# Designing a minibinder against an SprT-like domain-containing protein

The target is an SprT-like domain-containing protein from Candidatus Berkelbacteria.

Target sequence: MRNQEWLENRFEYIYRKYFADLEAPNQIEIKWGRRSRRQLGCIKKEQSSAGWRIADHFKSDFTTIIVINGLFKDEKIPLFIVDAVIVHELSHYAHGFNSPLPQKHRHPHKGGVIRKELKKRDLAALEKRQKQWMKKNWQKYLQNNFPISPRRYRQRRIRIIFR

Starting binder: SIVDKVLDEVQKYINRMKRYEESPYTPEDIKKAESAVTRLRAGVKKGDKSEIDAAVKDLEDFLEKGPSPQSNWLKRLLEAAVKLYKSQ

Computed backbone of the complex, before any changes:
């Protein structure tokens, strides 16, 4: 199982390798999120409630939280899937979404902003590989790792009763 | 103190880097950083400005060598904490 320390180490590796030029003026945390069938990750902000006495010494009053789908703790999910989600959320951060960095566009998903950011950083192949894997494997993974539907069990029970 | 509280977080970061196979730090980098944490705690306790300044410089250099969101944030936090300590 990929634990929190593993995720923090992976985040720092990806950051140094692909985003070393990106200044981070606030605290960025990365966390495992809920197990989700649809959402791969998200980026959000939480007010830093001045947990440190010197927090008002910084100009930012929030922490950016990058959340990765809890299903990806499973090592059967390829490493590059986790990497692809990390770089996607870091691209949002770089463009000012839930970030203290300047927002270059009012609509960060419009005009392929994320795709252009990833291409600039030589990450287009990673994005393509992630999308292809999800298309080919994600439904199969979900079917194999979730229990059989209770609806099928109810139908069997109903037939027995009416006999 | 506030400096000691920041140094607890710096030490946690150092400890994670010690276990991390792909760390940007050499064993010598780690040894110097841990020495600097010890020296800064002692310098603050004694009020030794020269010892404080030397230890802070060593920690800044360490945190700059491995740039990441955490190391950048810790460096800024350390600098702010030391500045606050000196203003009191």
């Amino acid at each position: 199982m990929r634990n929190q320390e593993w995720l923090e180490n992976r985040f720092e590796y990806i950051y140094r390798k692909y985003f070393a030029d990106l200044e981070a003026p606030n605290q960025i945390e990365i966390k495992w999120g809920r197990r989700s069938r649809r959402q791969l990750g998200c980026i959000k902000k939480e007010q830093s409630s001045a947990g440190w006495r010197i927090a008002d010494h910084f100009k930012s009053d929030f922490t950016t939280i990058i959340v990765i789908n809890g299903l990806f703790k499973d090592e059967k999910i390829p490493l590059f899937i986790v990497d692809a989600v990390i770089v996607h959320e870091l691209s949002h951060y770089a463009h000012g979404f839930n970030s203290p960095l300047p927002q270059k566009h009012r609509h960060p998903h419009k005009g392929g902003v994320i795709r252009k950011e990833l291409k600039k950083r030589d990450l287009a192949a990673l994005e393509k590989r992630q999308k292809q894997w999800m298309k080919k494997n994600w439904q199969k993974y979900l079917q194999n790792n979730f229990p059989i539907s209770p609806r099928r069990y109810r139908q069997r029970r109903i037939r027995i009763i009416f006999r | 103190s506030i400096v000691d509280k920041v140094l607890d977080e710096v030490q946690k970061y150092i400890n994670r880097m010690k276990r991390y196979e792909e760390s940007p730090y050499t064993p010598e980098d780690i040894k110097k950083a841990e020495s600097a944490v010890t020296r800064l705690r002692a310098g603050v306790k004694k009020g030794d400005k020269s010892e404080i300044d030397a230890a802070v410089k060593d920690l800044e250099d360490f945190l700059e060598k491995g740039p990441s969101p955490q190391s950048n944030w810790l460096k800024r936090l350390l600098e702010a904490a030391v500045k606050l300590y000196k203003s009191q």

However plausible they seem, all structures and binding effects here are computed, not measured.

## R16E

Problem: What does R16E do in the binder's first helix?

Solution: Computed binding goes down sharply. Binder Arg16 forms salt bridges with target Glu8 and Glu12, hydrogen-bonds to Asn9 and rests against Glu5. With glutamate, the binder cannot be placed reliably, probably because this acidic patch repels it.

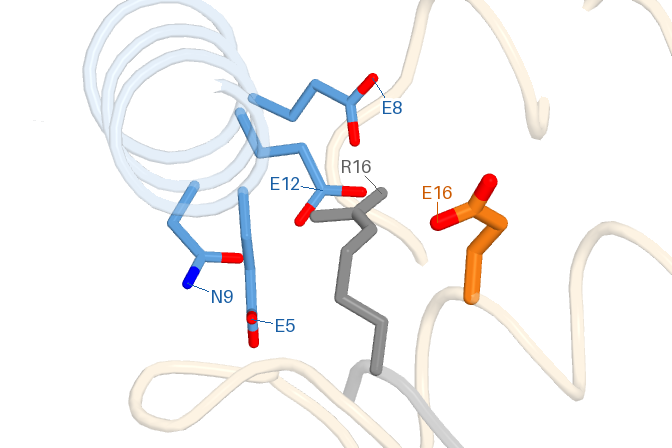
R16E beside target Glu5, Glu8, Asn9 and Glu12, with the old side chain gray, the new one orange and target residues blue. In every panel, a dashed line is a polar contact in that particular model; only those that persist from model to model count as bonds in the text.

## E22F and P67I

Problem: How do the binder loop substitutions E22F and P67I fare?

Solution: The modelled interface improves, making this variant the running best. Binder Phe22, like the glutamate before it, only grazes target Arg16. Binder Ile67 reaches target Ala20, a nonpolar contact that proline lacked. The backbone of binder Gly66 gains a hydrogen bond to target Arg16, while binder Ser68 loses one to target Glu12. Neither substitution can be credited alone.

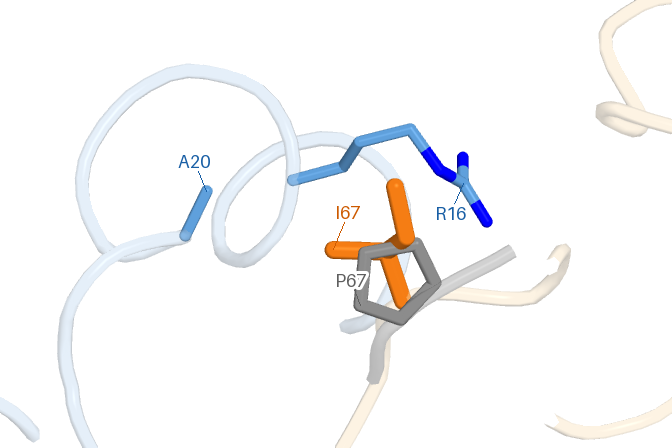
P67I with target Arg16 and Ala20.

## M17W and R76T

Problem: What follows from M17W in the binder's first helix and R76T in its fourth?

Solution: The calculation strongly disfavors the pair and finds no dependable placement. Binder Met17 only brushes target Asn9 and Glu12, but binder Arg76 pairs with target Glu23, hydrogen-bonds to the Pro25 backbone and lies against Phe58. Threonine lacks that charge and reach, though tryptophan's bulk may also matter.

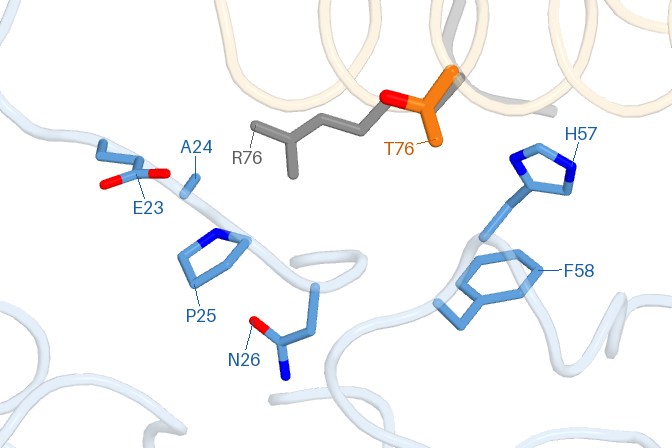
R76T with target Glu23, Pro25 and Phe58.

## R19T

Problem: What is the effect of R19T in the binder's first helix?

Solution: Computed binding goes down. Binder Arg19 forms a salt bridge with target Glu5, which threonine scarcely reaches, and binder Arg16 also loses its bridge to target Glu8. New contacts from binder Tyr20 and Phe22 to target Tyr13 apparently cannot replace the charge pairing.

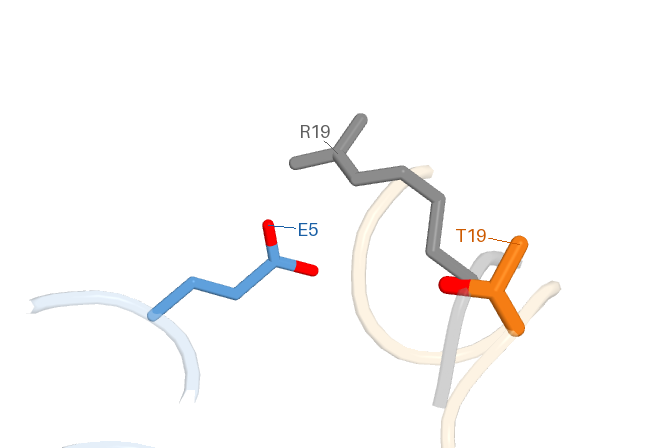
R19T with target Glu5.

## R76D and L77Y

Problem: How do R76D and L77Y fare together in the binder's fourth helix?

Solution: The modelled interface deteriorates. Binder Tyr77 keeps leucine's contact with target Trp52 and adds Ile54 and Phe58. Binder Asp76 still meets target Phe58, but loses arginine's links to Glu23 and the Pro25 backbone. That loss may outweigh the added packing.

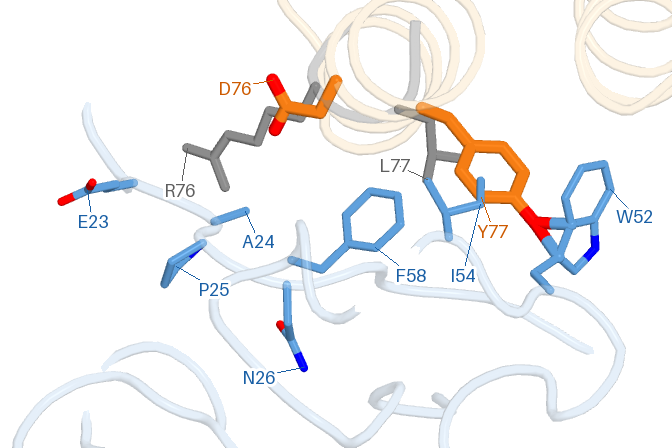
L77Y and R76D with target Glu23, Pro25, Trp52, Ile54 and Phe58.

## R16L and A81N

Problem: What happens with R16L and, in the binder's fourth helix, A81N?

Solution: The pair is disfavored by the calculation. Binder Leu16 touches target Glu8 and Asn9 but cannot make arginine's polar bonds, a likely cost. Binder Asn81 hydrogen-bonds to the target Arg53 backbone, whereas alanine only skimmed Ile54. The binder also moves, separating its Ile2 from target Ile54.

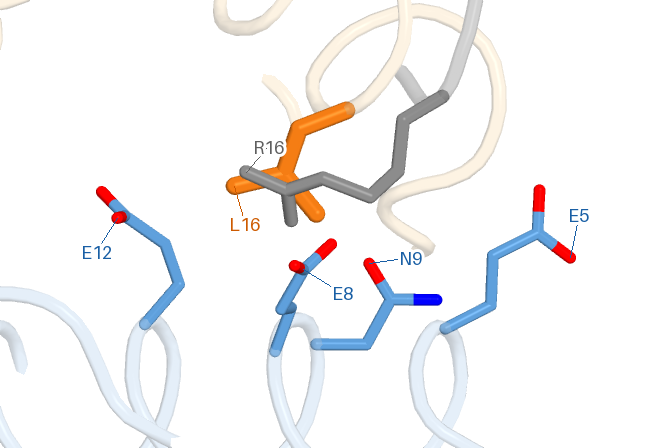
R16L with target Glu5, Glu8, Asn9 and Glu12.

## S68E

Problem: What does S68E do just before the binder's fourth helix?

Solution: Computed binding drops steeply. Binder Ser68 sits against target Glu12, and the glutamate variant has no reliable bound arrangement. A larger, negative side chain plausibly crowds and repels that carboxylate.

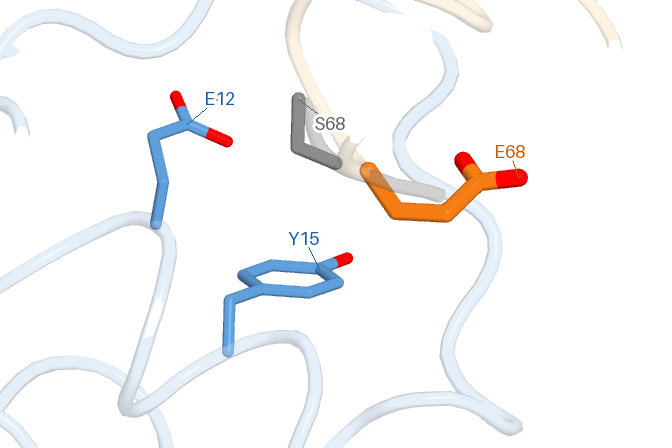
S68E with target Glu12 and Tyr15.

## K5W

Problem: How does K5W, early in the binder's first helix, compare?

Solution: Computed binding is essentially unchanged, so the running best stands. Binder Lys5 grazes target Trp52, while the tryptophan leans on Ala50. This contact seems to add little.

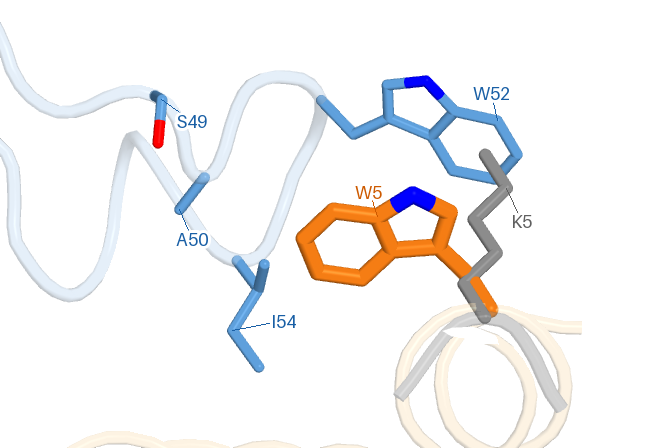
K5W with target Ala50 and Trp52.

## P69I and A80M

Problem: What comes of P69I and A80M in the binder's fourth helix?

Solution: The modelled interface deteriorates badly, leaving the binder's position uncertain. Binder Pro69 nestles against target Phe11, Tyr15 and Ile28, and binder Ala80 against target Ile54. Both replacements are nonpolar but larger, suggesting that shape matters at one or both sites.

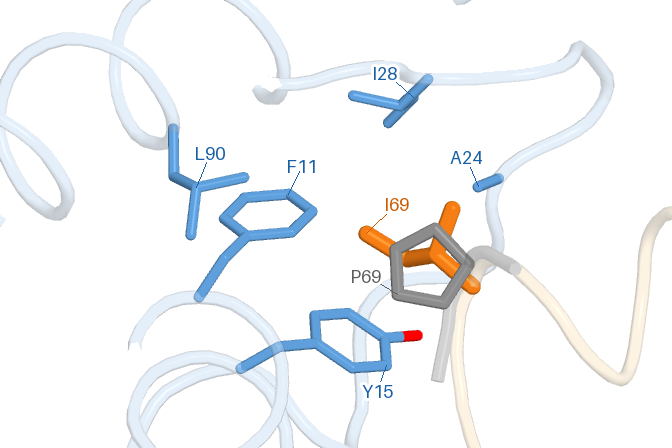
P69I with target Phe11, Tyr15 and Ile28.

## M17Q and W73H

Problem: How do M17Q and, in the binder's fourth helix, W73H fare?

Solution: Computed binding goes up, and both substitutions join the running best. Binder Gln17 turns methionine's glancing contact with target Glu12 into a hydrogen bond. Binder His73 gives up tryptophan's packing with target Asn26, Ala55 and Phe58, but keeps Gln27 and hydrogen-bonds to it. Binder Arg76 also gains a bond to the target Asn26 backbone. Polar partners seem to suit these polar residues, though the individual contributions are unknown.

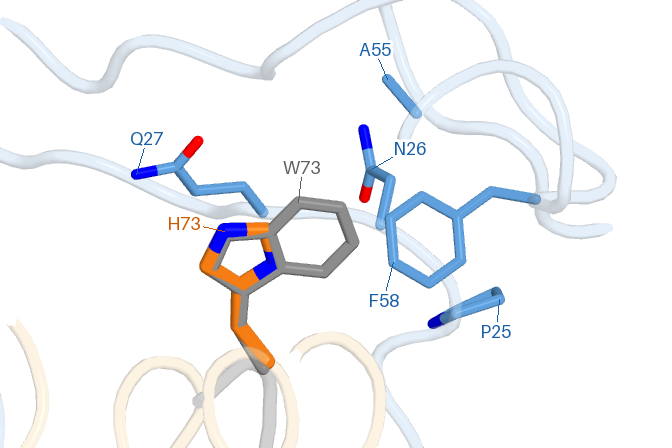
W73H with target Asn26, Gln27, Ala55 and Phe58.

## P24Q and P69V

Problem: What happens when P24Q, in a binder loop, accompanies P69V?

Solution: The calculation heavily disfavors this variant. Binder Pro24 rests on target Arg16, whereas glutamine finds no lasting partner. Binder Val69 retains target Tyr15 and Ala24 but loses Phe11 and Ile28. The binder repositions, and its Arg16 loses contact with target Glu5 and Glu8 and its hydrogen bond to Asn9. Either proline may help hold the binder in register.

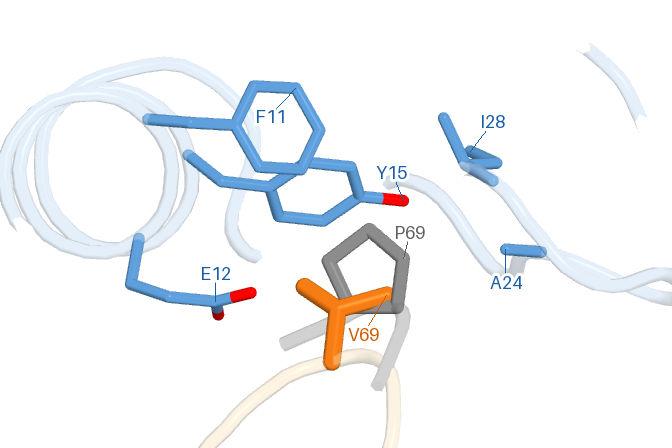
P69V with target Phe11, Tyr15, Ala24 and Ile28.

## Y20T and P24E

Problem: What do Y20T and P24E do in the loop after the binder's first helix?

Solution: Computed binding falls a long way, and no trustworthy complex emerges. Binder Tyr20 lies against target Asn9 and Glu12 and hydrogen-bonds to the Asn9 backbone, while binder Pro24 meets target Arg16. Introducing a branched threonine or removing the rigid proline could disturb the loop.

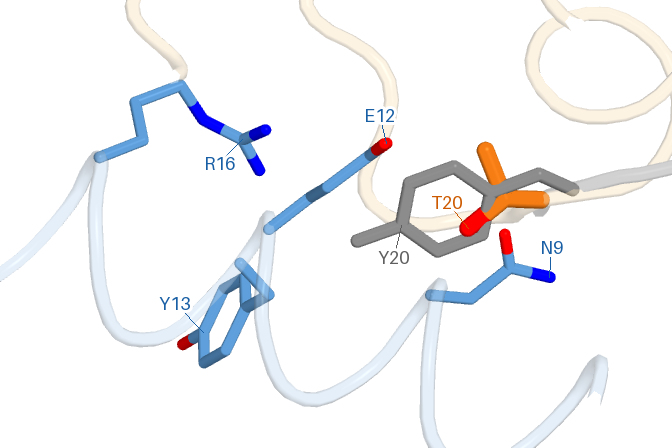
Y20T with target Asn9 and Glu12.

## Y20N

Problem: How does the single binder substitution Y20N compare?

Solution: The calculation favors it, and it becomes the running best. Binder Asn20 still touches target Asn9, but without tyrosine's hydrogen bond or Glu12 contact, and binder Arg76 loses its bond to the target Asn26 backbone. However, binder Phe22 now settles against target Trp6, Asn9 and Arg10. The smaller side chain may let the loop sit closer. Tyrosine itself is evidently dispensable.

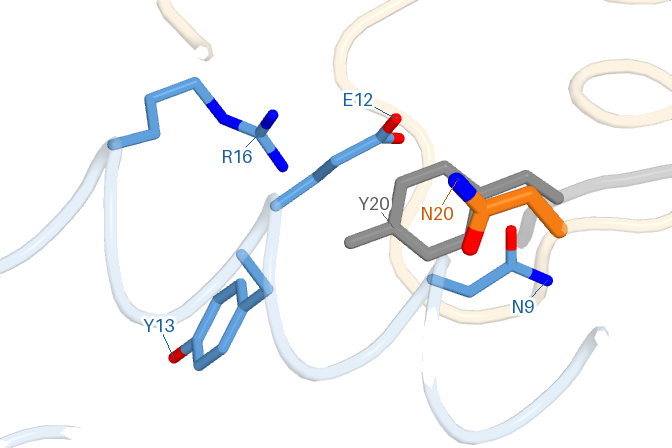
Y20N with target Asn9 and Glu12.

## E21D and F22K

Problem: What is the effect of E21D and F22K in that same binder loop?

Solution: Computed binding holds about level, and neither substitution is kept. Binder Asp21 loses glutamate's faint contact with target Trp6. Binder Lys22 gives up target Trp6, Asn9 and Arg10 but retains Tyr13 and the backbone hydrogen bond to Arg16. Binder Gln70 gains a hydrogen bond to target Gln27, which may compensate. The phenylalanine ring therefore appears nonessential.

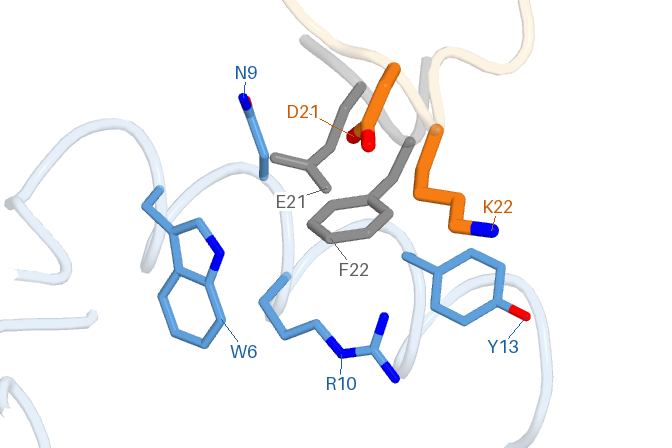
F22K and E21D with target Trp6, Asn9, Arg10 and Tyr13.

## R16G and P24F

Problem: How does the binder respond to R16G with P24F?

Solution: The modelled interface deteriorates. Binder Gly16 has no side chain to engage the target's acidic patch, probably the main cost. Binder Phe24 keeps proline's contact with target Arg16, but the backbones of binder Phe22 and Gly66 lose their bonds to that residue. New hydrogen bonds, including from binder Tyr13 and Ser68 to target Glu12, do not make up the difference.

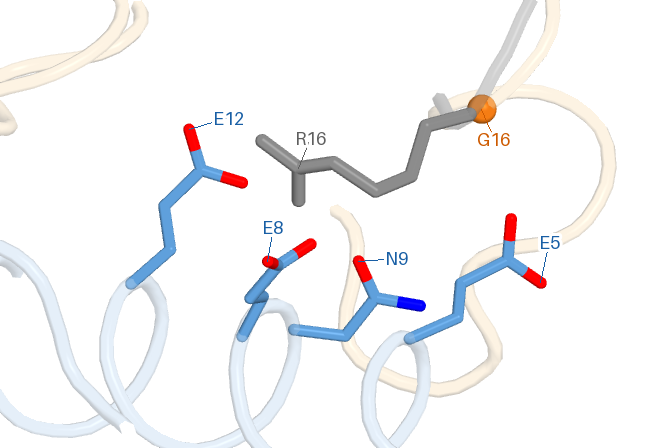
R16G with target Glu5, Glu8, Asn9 and Glu12.

## P69F and A80M

Problem: What follows from P69F with A80M in the binder's fourth helix?

Solution: Computed binding goes down greatly. Binder Phe69 keeps target Phe11, Tyr15 and Ile28 and adds Ala24 and Leu90. Binder Met80 meets target Ala55 instead of Ile54, and binder His73 stops packing against target Gln27. These contacts do not explain so large a fall.

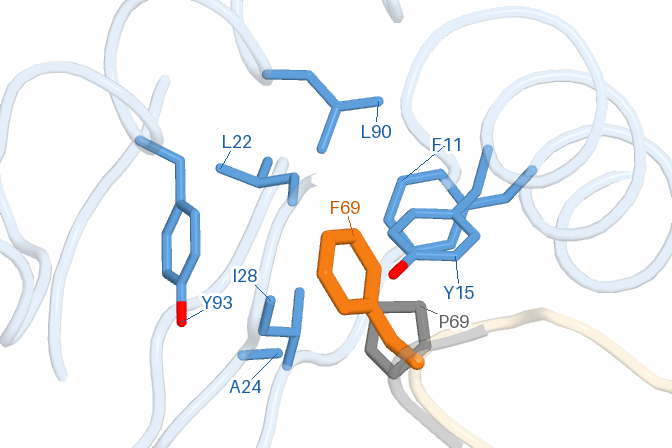
P69F with target Phe11, Tyr15, Ala24, Ile28 and Leu90.

## What this target wants

The overall best design carries M17Q, Y20N, E22F, P67I and W73H. Its computed binding is far better than the starting binder's, and its interface is predicted with confidence.

Final binder: SIVDKVLDEVQKYINRQKRNEFSPYTPEDIKKAESAVTRLRAGVKKGDKSEIDAAVKDLEDFLEKGISPQSNHLKRLLEAAVKLYKSQ

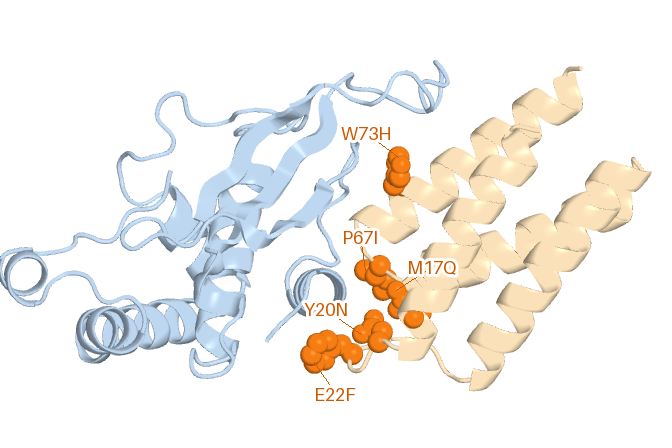
The final complex, with the target pale blue, the binder pale orange and the substituted side chains as orange spheres.

Along the target's acidic helix, the predictions favor positive charge and hydrogen-bond donors: binder Arg16 for target Glu8, Asn9 and Glu12, binder Arg19 for target Glu5, and binder Gln17 for target Glu12. They also favor a compact asparagine at binder position 20 and a small, neutral serine at 68.

On nonpolar surfaces, they favor binder Pro69 against target Phe11, Tyr15 and Ile28, and binder Ile67 against target Ala20. Binder Val6, Glu9 and Leu77 cover target Trp52, and the small binder Ala80 meets target Ile54. Binder Pro24 against target Arg16, binder His73 beside target Gln27, and the long binder Arg76 bonding to the target's loop backbone complete the preferred pattern. Binder positions 5, 21 and 22 appear more tolerant.

The predictions argue against acidic residues at binder positions 16 and 68, and against removing Arg16 or Arg19. Every variant replacing binder Pro24, Pro69, Arg76 or Ala80 is also disfavored, although these changes always come in pairs, so their separate roles remain uncertain.